# Self-Test: A Nanobody on a DUF3617 Family Protein

## The surface the binder covers

The target is a DUF3617 family protein from Hyphomicrobium, and the binder is a nanobody. The starting binder covers a mixed surface. One part is greasy, built from the target's Ile45, Ile114, Phe116, Val123, Leu126 and Val128. Beside it runs a more polar stretch with the target's Ser52 and the backbone of Cys53, and beyond that lie two acids, Asp58 and Asp64. The binder's CDR2 reaches the greasy part through Phe54 and Leu55, while its long CDR3 spans all three.

Structures and effects alike are computed, the effects from interface scores; no experiment has tested them. Residues are numbered sequentially along each chain shown.

Target: MTYRRVSTIYLCGAALLSTSGHALAADVPARKAGQWQLTSVSDSIGMTTIRSCIAATDNVVLGDNSKNCGPVDVKTIANETFVNVTCSAGNSRQKISTLLTGDFNTWYRAVTKITFDPPQAGVSHLGVIVDGKYLGETCEADKSAAAKP

Starting binder, the first baseline: QVQLVESGGGLVQAGGSLRLSCAASRRLSSGYTMAWFRQAPGKEREFVAKINLFLLSLTYGDSVKGRFTISRDKGKNTVYLQMDSLKPEDTAVYYCAANRGWFGSSKSDVYQYWGQGTQVTVSS

The predicted pose of the binder on its target:
């Protein structure tokens, strides 16, 4: 049987709000391509800010996770997009619930709760808030070429 | 500050195996992702594998999936890359990288800490 299109979706780690990956569904918002400043805050990981070059195909929820996730459930109500998916990593099931807000052209916010079954290292759930701020169309050159101490 | 040191590189015949180690200068607890990248002469740096040390999620690059395995030492600051069924195309300098926080990725620009690299040469 021949189908008109094939979407190859690679999922990177259920718990990581990766800036890299493949689009899963048409309903997950795409970020404007270019340089973004991404700030995450969580109780267990703390606060981290990075800059990253984002392609429009980069999945804001699943990143480059390429395996072991069930169906992605996406619901948009007004200006809020709710994304739910369950993934497996190691011997753990991870239920990932994400609330997305913003225009995805200048800013966005992702509020994520990950529930672990069984708990991992005594942790049954993890909350992460990611704020994205668009910096411009020009991405920085490959800074990783310089080995850093 | 975190310093990363790779070891275990060398010369091996095609079809053989090598195990790379990446030792961090201090314990990397929850909140770090560690990754391997490689770069062959004249090529762009390529993602090989990553592991999130808290979530235990694993990701592999397409060219190594099924042949390479990333793992960690539970109580220590060491991550391993087991490379099996090696091909001449795997010849490269292999770099360990680490990032604190949520943003582990196959993109190299998210990683704050890098090792100096270890050479792997696979002869035909």
């Amino acid at each position: 049987m021949t189908y008109r299109r094939v979407s190859t979706i690679y999922l990177c780690g259920a718990a990581l709000l990766s800036t890299s990956g493949h689009a899963l569904a048409a309903d997950v918002p795409a970020r404007k391509a270019g340089q973004w400043q991404l700030t995450s805050v969580s109780d267990s990981i703390g606060m981290t800010t990075i800059r990253s070059c984002i392609a429009a195909t980069d999945n804001v929820v699943l990143g480059d996770n390429s395996k072991n996730c069930g169906p992605v459930d996406v619901k948009t109500i007004a200006n809020e997009t709710f994304v739910n998916v369950t993934c497996s990593a190691g011997n753990s099931r991870q239920k990932i619930s994400t609330l997305l807000t913003g225009d995805f052209n200048t800013w966005y916010r992702a509020v994520t709760k990950i529930t672990f079954d069984p708990p991992q290292a005594g942790v049954s759930h993890l909350g992460v808030i990611v704020d994205g701020k668009y910096l411009g169309e020009t991405c920085e050159a490959d800074k990783s070429a310089a080995a850093k101490p | 500050q975190v310093q990363l040191v790779e070891s275990g590189g060398g010369l091996v015949q095609a079809g053989g195996s090598l195990r790379l180690s990446c030792a961090a200068s201090r314990r990397l607890s929850s909140g770090y992702t560690m990754a391997w990248f490689r770069q062959a002469p004249g090529k762009e740096r390529e993602f090989v594998a990553k592991i999130n040390l808290f979530l235990l999620s694993l990701t592999y690059g397409d060219s190594v999936k099924g042949r390479f395995t990333i793992s960690r030492d539970k109580g220590k600051n060491t991550v391993y890359l087991q490379m099996d069924s090696l091909k001449p195309e795997d010849t490269a300098v292999y770099y360990c990288a680490a990032n604190r926080g949520w943003f582990g990725s196959s993109k190299s620009d998210v990683y704050q800490y890098w090792g100096q690299g270890t050479q792997v040469t696979v002869s035909s």

## CDR2 over Phe116 and Val123

In the first mutant, the binder carries Ser30→Gln, Phe54→Thr and Leu58→Gly. Phe54 packs against the target's Phe116 and Val123, and its backbone hydrogen-bonds to Gln120. Ser30 and Leu58 make no steady contact. Is binding gained or reduced with these substitutions?

Prediction: Reduced. The baseline stays. The mutant's modelled pose is too uncertain for its new contacts to be read. A likely factor is that threonine, small and partly polar, fills the greasy site less well than phenylalanine, though three substitutions share the result.

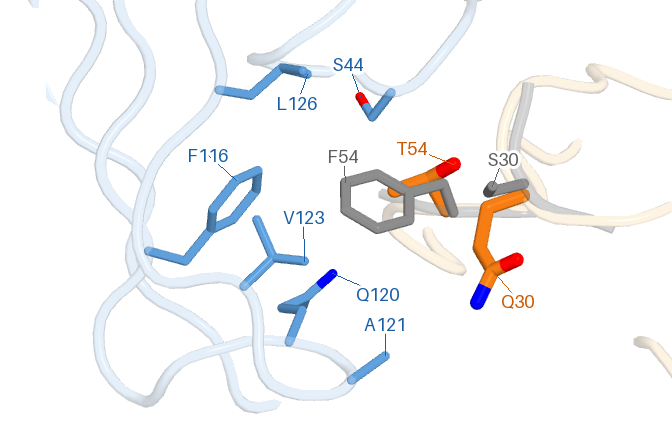
Binder substitutions Phe54→Thr and Ser30→Gln near target residues Phe116, Gln120 and Val123, with the old side chains gray, the new ones orange and the target's residues blue, the mutant laid onto the earlier pose. Throughout, dashed lines are the polar contacts of just the one model drawn; the text goes by what most predictions agree on, which may be fewer bonds.

The next mutant combines Phe54→Asn with Ser108→Ala in CDR3. Phe54 has the contacts just described; Ser108 only grazes the target's Asp142. Does this pair render the binder less effective at binding the target?

Prediction: Yes, less effective. The baseline is unchanged. Again the pose is not reliable enough to list contacts. Asparagine is polar and lacks an aromatic ring, which probably suits Phe116 and Val123 poorly, but the share owed to Ala108 is unknown.

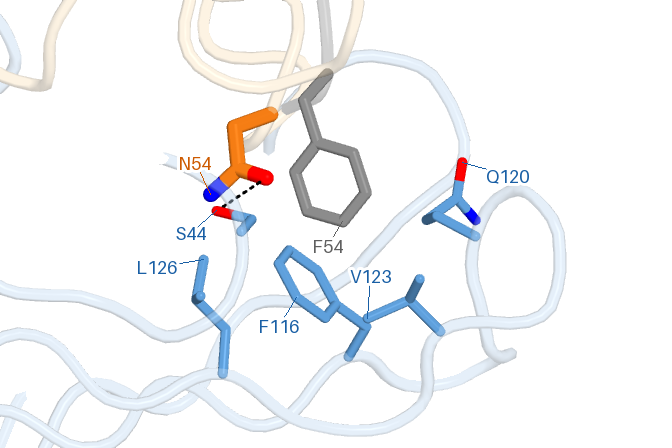
Binder substitution Phe54→Asn near target residues Phe116, Gln120 and Val123.

## From CDR2 across to CDR3

Now take Leu56→Ile, Phe103→Pro and Asp109→Thr. Leu56 makes slight contact with the target's Ala89 and Gln120, and Phe103 packs against Val130. Asp109 hydrogen-bonds to Ser52 and to the backbone of Cys53. Do these substitutions strengthen the binding of the binder to the target?

Prediction: No, binding gets weaker. The baseline remains. The model does not settle on a trustworthy pose. Threonine can still hydrogen-bond but lacks aspartate's negative charge, a plausible part of the loss; proline at 103 may matter too.

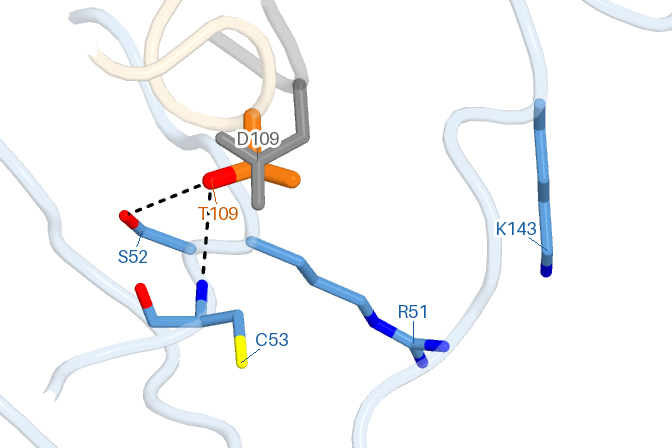
Binder substitution Asp109→Thr near target residues Ser52 and Cys53.

Another mutant pairs Asn52→Tyr in CDR2 with Phe103→Leu in CDR3. Asn52 has no steady target contact, while Phe103 packs against the target's Val130. Is this variant likely to gain or lose affinity for the target?

Prediction: Likely to lose affinity. The baseline is kept. With no dependable pose, the contacts don't explain why. Leucine is still greasy but not aromatic, and tyrosine adds bulk at 52; either change could contribute.

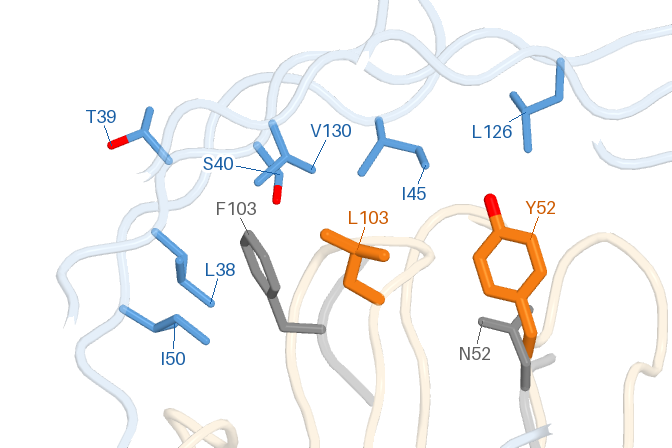
Binder substitutions Phe103→Leu and Asn52→Tyr, drawn with target residues including Ile45, Leu126 and Val130.

Consider Leu56→Asp together with Gly101→Ile. Leu56 grazes the target's Ala89 and Gln120, and Gly101 grazes Ile45. Is binding gained or reduced?

Prediction: Gained, by a wide margin. This mutant becomes the baseline. The modelled pose shifts: the binder's Leu55 now packs against the target's Gln94, Thr59 against Asp64, and Lys107 against Cys53, though Lys107 loses its hydrogen bond there. Asp56 still only grazes the target and Ile101 has no steady contact, so the new side chains' own contacts don't explain the size of the gain.

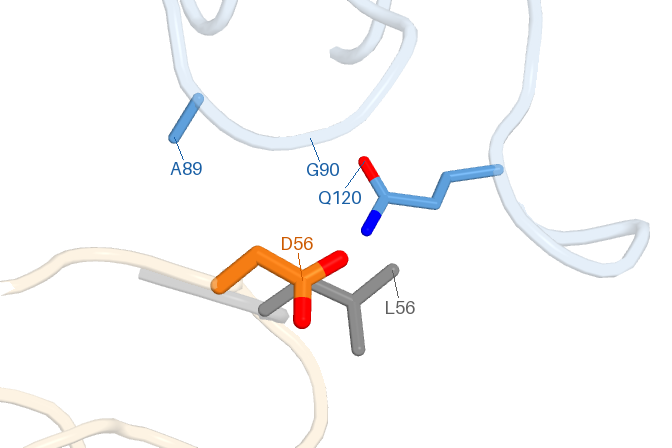
Binder substitution Leu56→Asp near target residues Ala89, Gly90 and Gln120.

## CDR1 and the surroundings of Ile45

The next mutant carries Gly31→Phe and Tyr32→Phe in CDR1 and Asn99→Ser in CDR3. Gly31 grazes the target's Ile45, Tyr32 has no steady contact, and Asn99 grazes Thr48 and Ile50. Do these substitutions render the binder less effective at binding the target?

Prediction: No, more effective. The baseline now includes all three. Phe32 packs against the target's Ile45, Leu126 and Val128, and the binder's Ile101 now packs against Ile50. An aromatic, greasy side chain plausibly suits this patch, but the trio is not separated. Phe54 also moves, packing on Ile45 and losing its contacts with Gln120 and Val123.

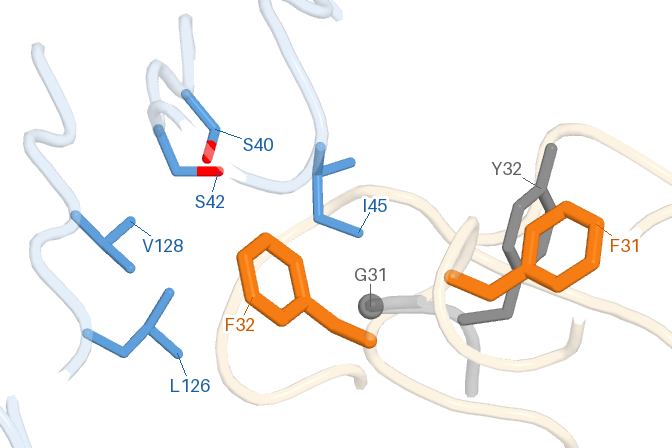
Binder substitutions Tyr32→Phe and Gly31→Phe near target residues Ile45, Leu126 and Val128.

Next come Leu55→Trp, Arg100→Leu and Asp109→Leu. Leu55 packs against the target's Gln94. Arg100 hydrogen-bonds to Thr48 and to the backbone of Ile45, and Asp109 to Ser52 and the backbone of Cys53. Does this set strengthen the binding of the binder to the target?

Prediction: No, binding gets much weaker. The baseline stays. The new pose cannot be trusted in detail. Replacing two charged, hydrogen-bonding side chains with leucine probably costs a good deal, though the bulk of Trp55 may also contribute.

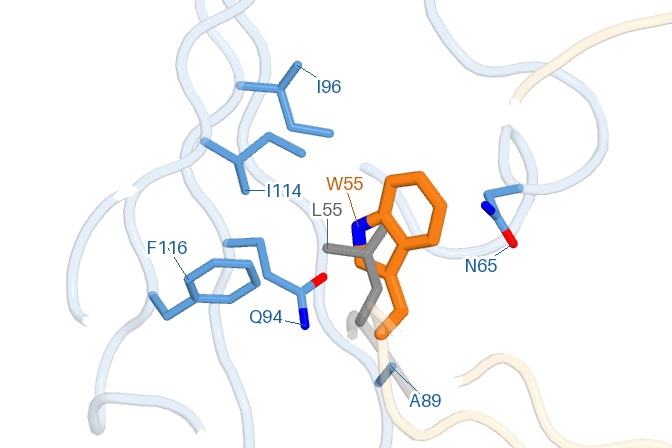
Binder substitution Leu55→Trp, drawn with target residues including Gln94, Ile114 and Phe116.

What about Phe32→Leu with Thr59→Met? Phe32 packs against the target's Ile45, Leu126 and Val128; Thr59 grazes Asp64 and Asn65. Is this variant likely to gain or lose affinity for the target?

Prediction: Likely to lose affinity. The baseline is retained. Leu32 keeps only the packing on Ile45, which fits a smaller side chain without a ring. Met59 packs on Asp64, while the binder's Lys50 loses its salt bridge with that same acid. Either change may be responsible.

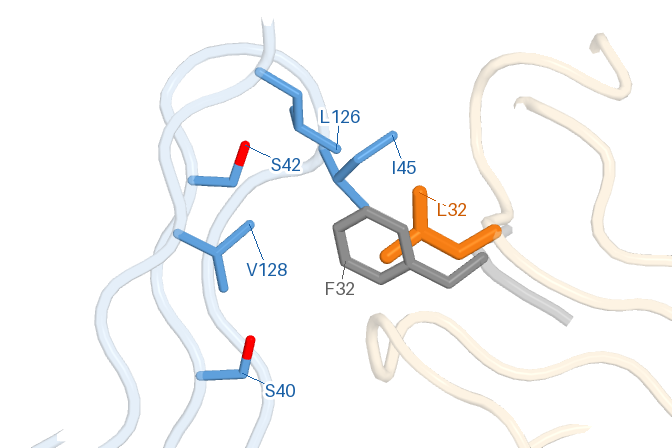
Binder substitution Phe32→Leu near target residues Ile45, Leu126 and Val128.

## The CDR3 stretch near Ser52

This mutant has Ser108→Tyr, Asp109→Val and Gln112→Trp. Ser108 hydrogen-bonds to the target's Asp142, Asp109 to Ser52 and the backbone of Cys53, and Gln112 packs against Thr48 and Ile50. Is binding gained or reduced?

Prediction: Reduced, and heavily. The baseline does not change. No contacts can be read with confidence from the model. Valine cannot replace aspartate's hydrogen bonds, a likely contributor, but two bulky aromatics arrive at the same time.

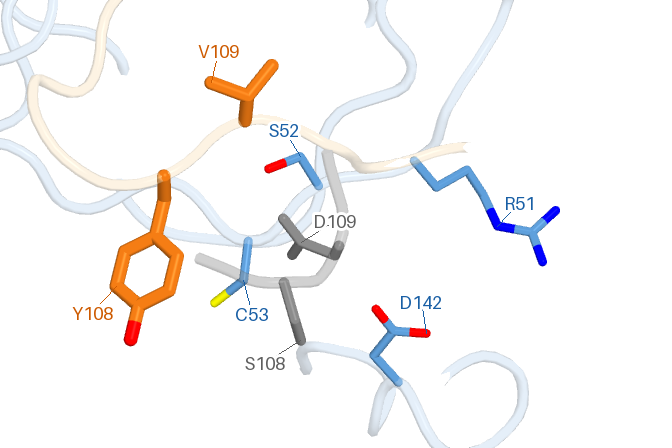
Binder substitutions Asp109→Val and Ser108→Tyr near target residues Ser52, Cys53 and Asp142, the mutant laid onto the earlier pose.

## CDR1 and CDR2 side by side

Try Ser30→Val with Phe32→Tyr. Ser30 grazes the target's Ile45, and Phe32 packs against Ile45, Leu126 and Val128. Do these substitutions render the binder less effective at binding the target?

Prediction: No; about equally effective. The baseline is not replaced. Tyr32 keeps all of the packing and adds a hydrogen bond to the target's Ser42. Tyrosine is also aromatic, which may be why little changes.

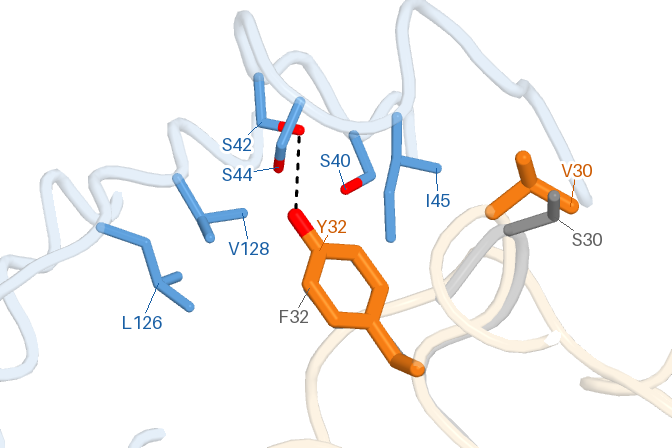
Binder substitutions Phe32→Tyr and Ser30→Val near target residues Ser42, Ile45, Leu126 and Val128.

Now both Phe31→Gly and Ile101→Gly are made. Phe31 grazes the target's Ile45, while Ile101 packs against Thr48 and Ile50. Does the pair strengthen the binding of the binder to the target?

Prediction: No, binding gets much weaker. The baseline holds. Gly101 merely grazes Ile45 and Thr48, and the binder's Phe32 loses its packing on Ile45 and Leu126. Glycine has no side chain to pack with, a probable cause, though the two positions are not separated.

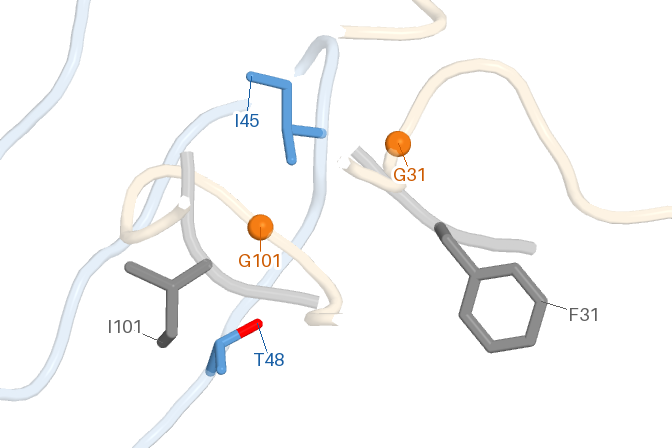
Binder substitutions Ile101→Gly and Phe31→Gly near target residues Ile45 and Thr48, the old binder laid onto the new pose.

Next, Ser30→Gly joins Asp56→Tyr. Ser30 grazes the target's Ile45; Asp56 grazes Ala89 and Gln120. Is the variant likely to gain or lose affinity for the target?

Prediction: Likely neither; affinity probably holds. The baseline stays in place. Tyr56 packs on the target's Gln120 and hydrogen-bonds to it, but the binder's Trp102 loses its packing on Leu126. These changes may offset each other.

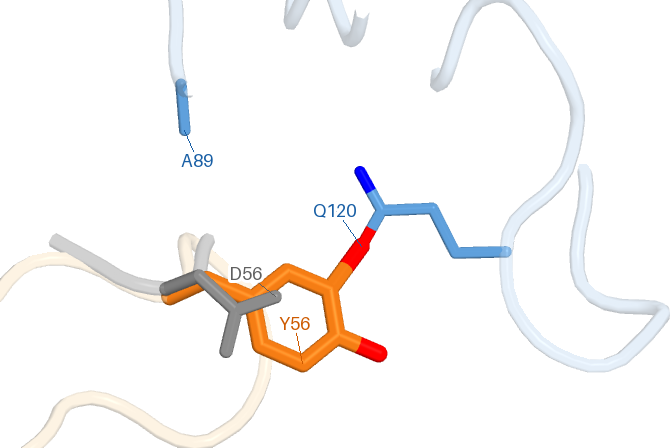
Binder substitution Asp56→Tyr near target residues Ala89 and Gln120.

Phe32→Tyr returns, this time with Leu58→Pro. Phe32 packs against the target's Ile45, Leu126 and Val128, and Leu58 has no steady contact. Is binding gained or reduced?

Prediction: Gained. This mutant is the new baseline. Tyr32 hydrogen-bonds to the target's Ser42 and packs on it, Ile45 and Leu126, while the binder's Lys107 gains a hydrogen bond to Ser52. Pro58 still touches nothing steadily. As Tyr32 with Val30 brought no clear gain, Pro58 may help indirectly, perhaps by stiffening the loop, but this is not isolated.

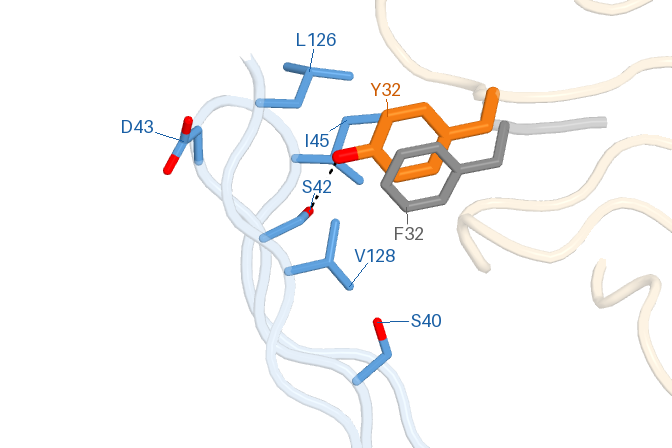
Binder substitution Phe32→Tyr near target residues Ser42, Ile45 and Leu126.

## CDR2 and CDR3 from Gln94 to Asp64

Take Leu55→Ala and Ile101→Thr. Leu55 packs against the target's Gln94, Phe116 and Gln120; Ile101 packs against Thr48 and Ile50. Do they render the binder less effective at binding the target?

Prediction: Yes, less effective. The baseline is kept. Ala55 only grazes its neighbors, and Thr101 packs on Ile50 alone. Both new side chains offer less greasy surface, the likely reason.

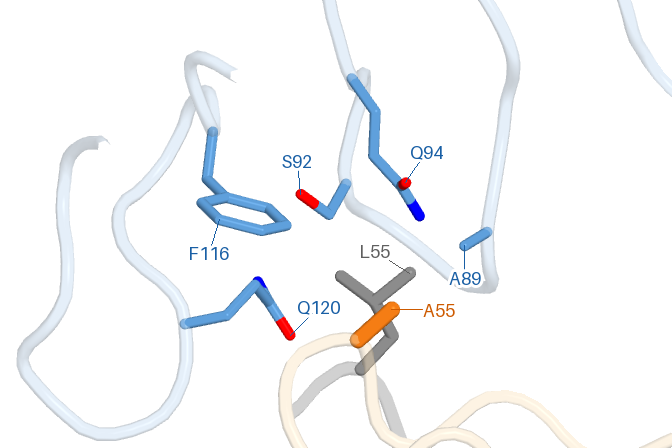
Binder substitution Leu55→Ala near target residues Gln94, Phe116 and Gln120.

Phe103→Tyr and Ser106→Gly come together. Phe103 grazes the target's Val130. Ser106 hydrogen-bonds to Asp64 through both its backbone and its side chain. Does this pair strengthen the binding of the binder to the target?

Prediction: No, binding gets weaker. The baseline remains in force. Tyr103 gains many contacts, including hydrogen bonds to the target's Thr112 and the backbone of Val60 and Val61. Yet Gly106 only grazes Asp64, and the binder's Arg100 and Lys107 lose hydrogen bonds to Thr48 and Ser52. Those polar losses may outweigh the gains.

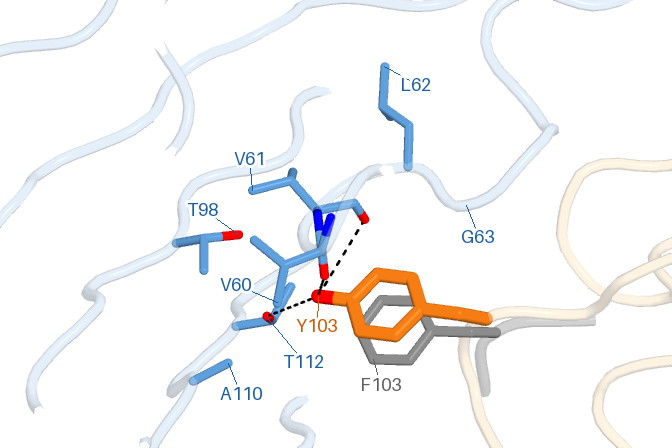
Binder substitution Phe103→Tyr near target residues Val60, Val61, Leu62 and Thr112.

Another mutant has Ser29→Glu, Ser106→Thr and Ser108→Glu. Ser29 grazes the target's Ile45, Ser106 hydrogen-bonds to Asp64 as before, and Ser108 grazes Asp142. Is this variant likely to gain or lose affinity for the target?

Prediction: Likely to lose affinity. The baseline carries on. The pose shifts, Thr106 only grazes Asp64, and Glu108 sits near the target's Ser144 and Lys148 without a firm contact. Losing the hydrogen bonds to Asp64 is a plausible cause, and the extra negative charges may add to it.

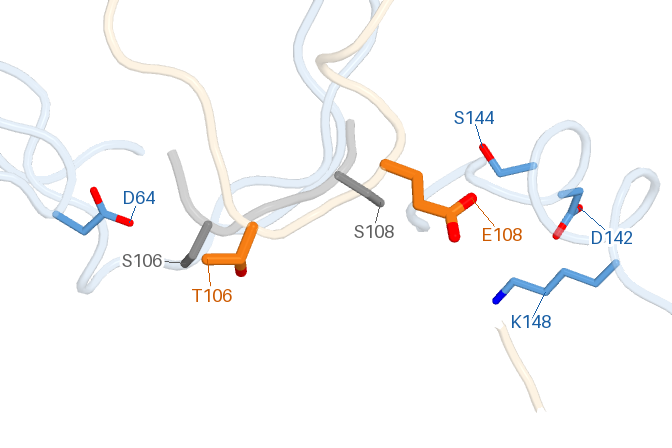
Binder substitutions Ser106→Thr and Ser108→Glu near target residues Asp64, Asp142, Ser144 and Lys148.

Here Ser105→Glu accompanies Asp109→Leu. Ser105 grazes the target's Asp64; Asp109 hydrogen-bonds to Ser52 and the backbone of Cys53. Is binding gained or reduced?

Prediction: Reduced. The baseline is unaltered. Glu105 lies close to the target's Asp58, where like charges repel, and Leu109 packs on Lys143 instead of bonding to Ser52. Both probably hurt, and the pose shifts as well.

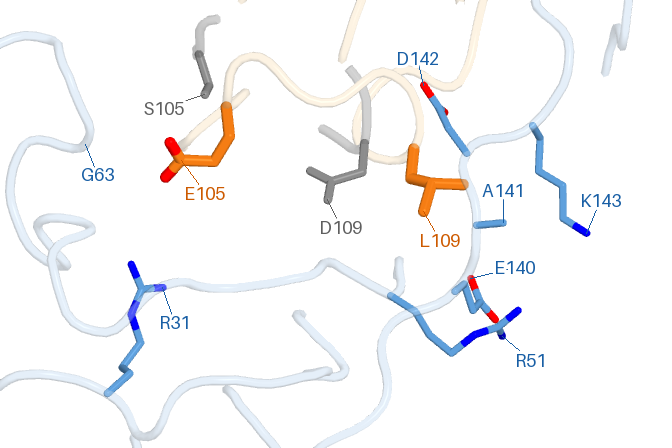
Binder substitutions Asp109→Leu and Ser105→Glu, drawn with target residues including Arg51, Asp142 and Lys143.

Finally, consider Arg100→Val, Gly104→His and Gln112→Leu. Arg100 hydrogen-bonds to the target's Thr48 and the backbone of Ile45, Gly104 grazes Asn65, and Gln112 packs against Thr48 and Ile50. Do these substitutions render the binder less effective at binding the target?

Prediction: Yes, far less effective. The baseline stands. Leu112 keeps its packing and His104 gains a hydrogen bond to Asn65. Val100 still packs on Ile45 and Thr48 but cannot replace arginine's hydrogen bonds, a likely part of the loss. The pose also shifts.

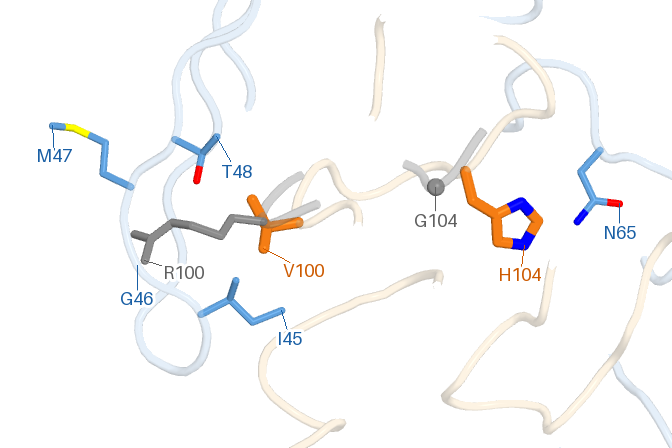
Binder substitutions Arg100→Val and Gly104→His near target residues Ile45, Thr48 and Asn65.

## The final binder

The best design overall is the mutant that brought in Tyr32 and Pro58. Against the starting binder it keeps Gly31→Phe, Leu56→Asp, Leu58→Pro, Asn99→Ser and Gly101→Ile; position 32 is tyrosine again. It is predicted to bind far better than the start, with a confident modelled interface.

Final binder: QVQLVESGGGLVQAGGSLRLSCAASRRLSSFYTMAWFRQAPGKEREFVAKINLFLDSPTYGDSVKGRFTISRDKGKNTVYLQMDSLKPEDTAVYYCAASRIWFGSSKSDVYQYWGQGTQVTVSS

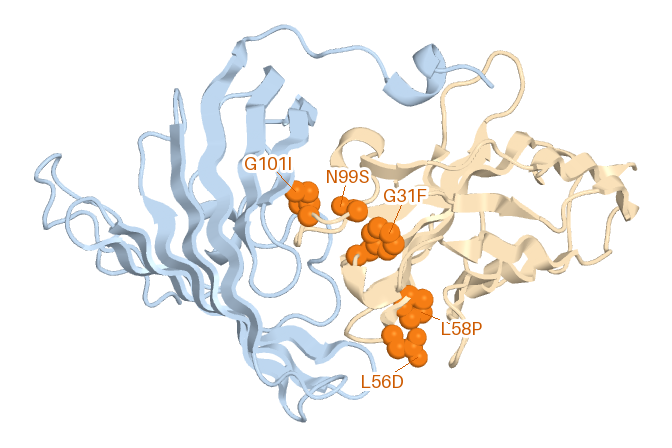
The whole final complex, with the target pale blue, the binder pale orange, and the side chains that differ from the start shown as orange spheres.

## What this target wants from a binder

The predictions favor greasy side chains over the target's greasy patch. At binder position 32 they favor an aromatic one: phenylalanine and tyrosine both do well, and leucine fares worse in company with Met59. Phe54 and Leu55 look worth keeping, since small or polar replacements at 54, and both larger and smaller ones at 55, accompany losses. Position 101 favors isoleucine over glycine or threonine.

The polar stretch calls for precise partners. Asp109 faces the target's Ser52 and Cys53, and every replacement tried there comes with a loss. Arg100 serves Ile45 and Thr48, and greasy substitutes accompany large losses. Ser106 suits Asp64 better than glycine or threonine does. Lys50 and Lys107 offer positive charge to Asp64 and Asp58, so added acids nearby are best avoided.

Most of these lessons come from combined substitutions, so they are leanings rather than rules. The benefits of Asp56 and Pro58 are the least explained, and extra contacts alone, as at Tyr103, do not ensure a better prediction.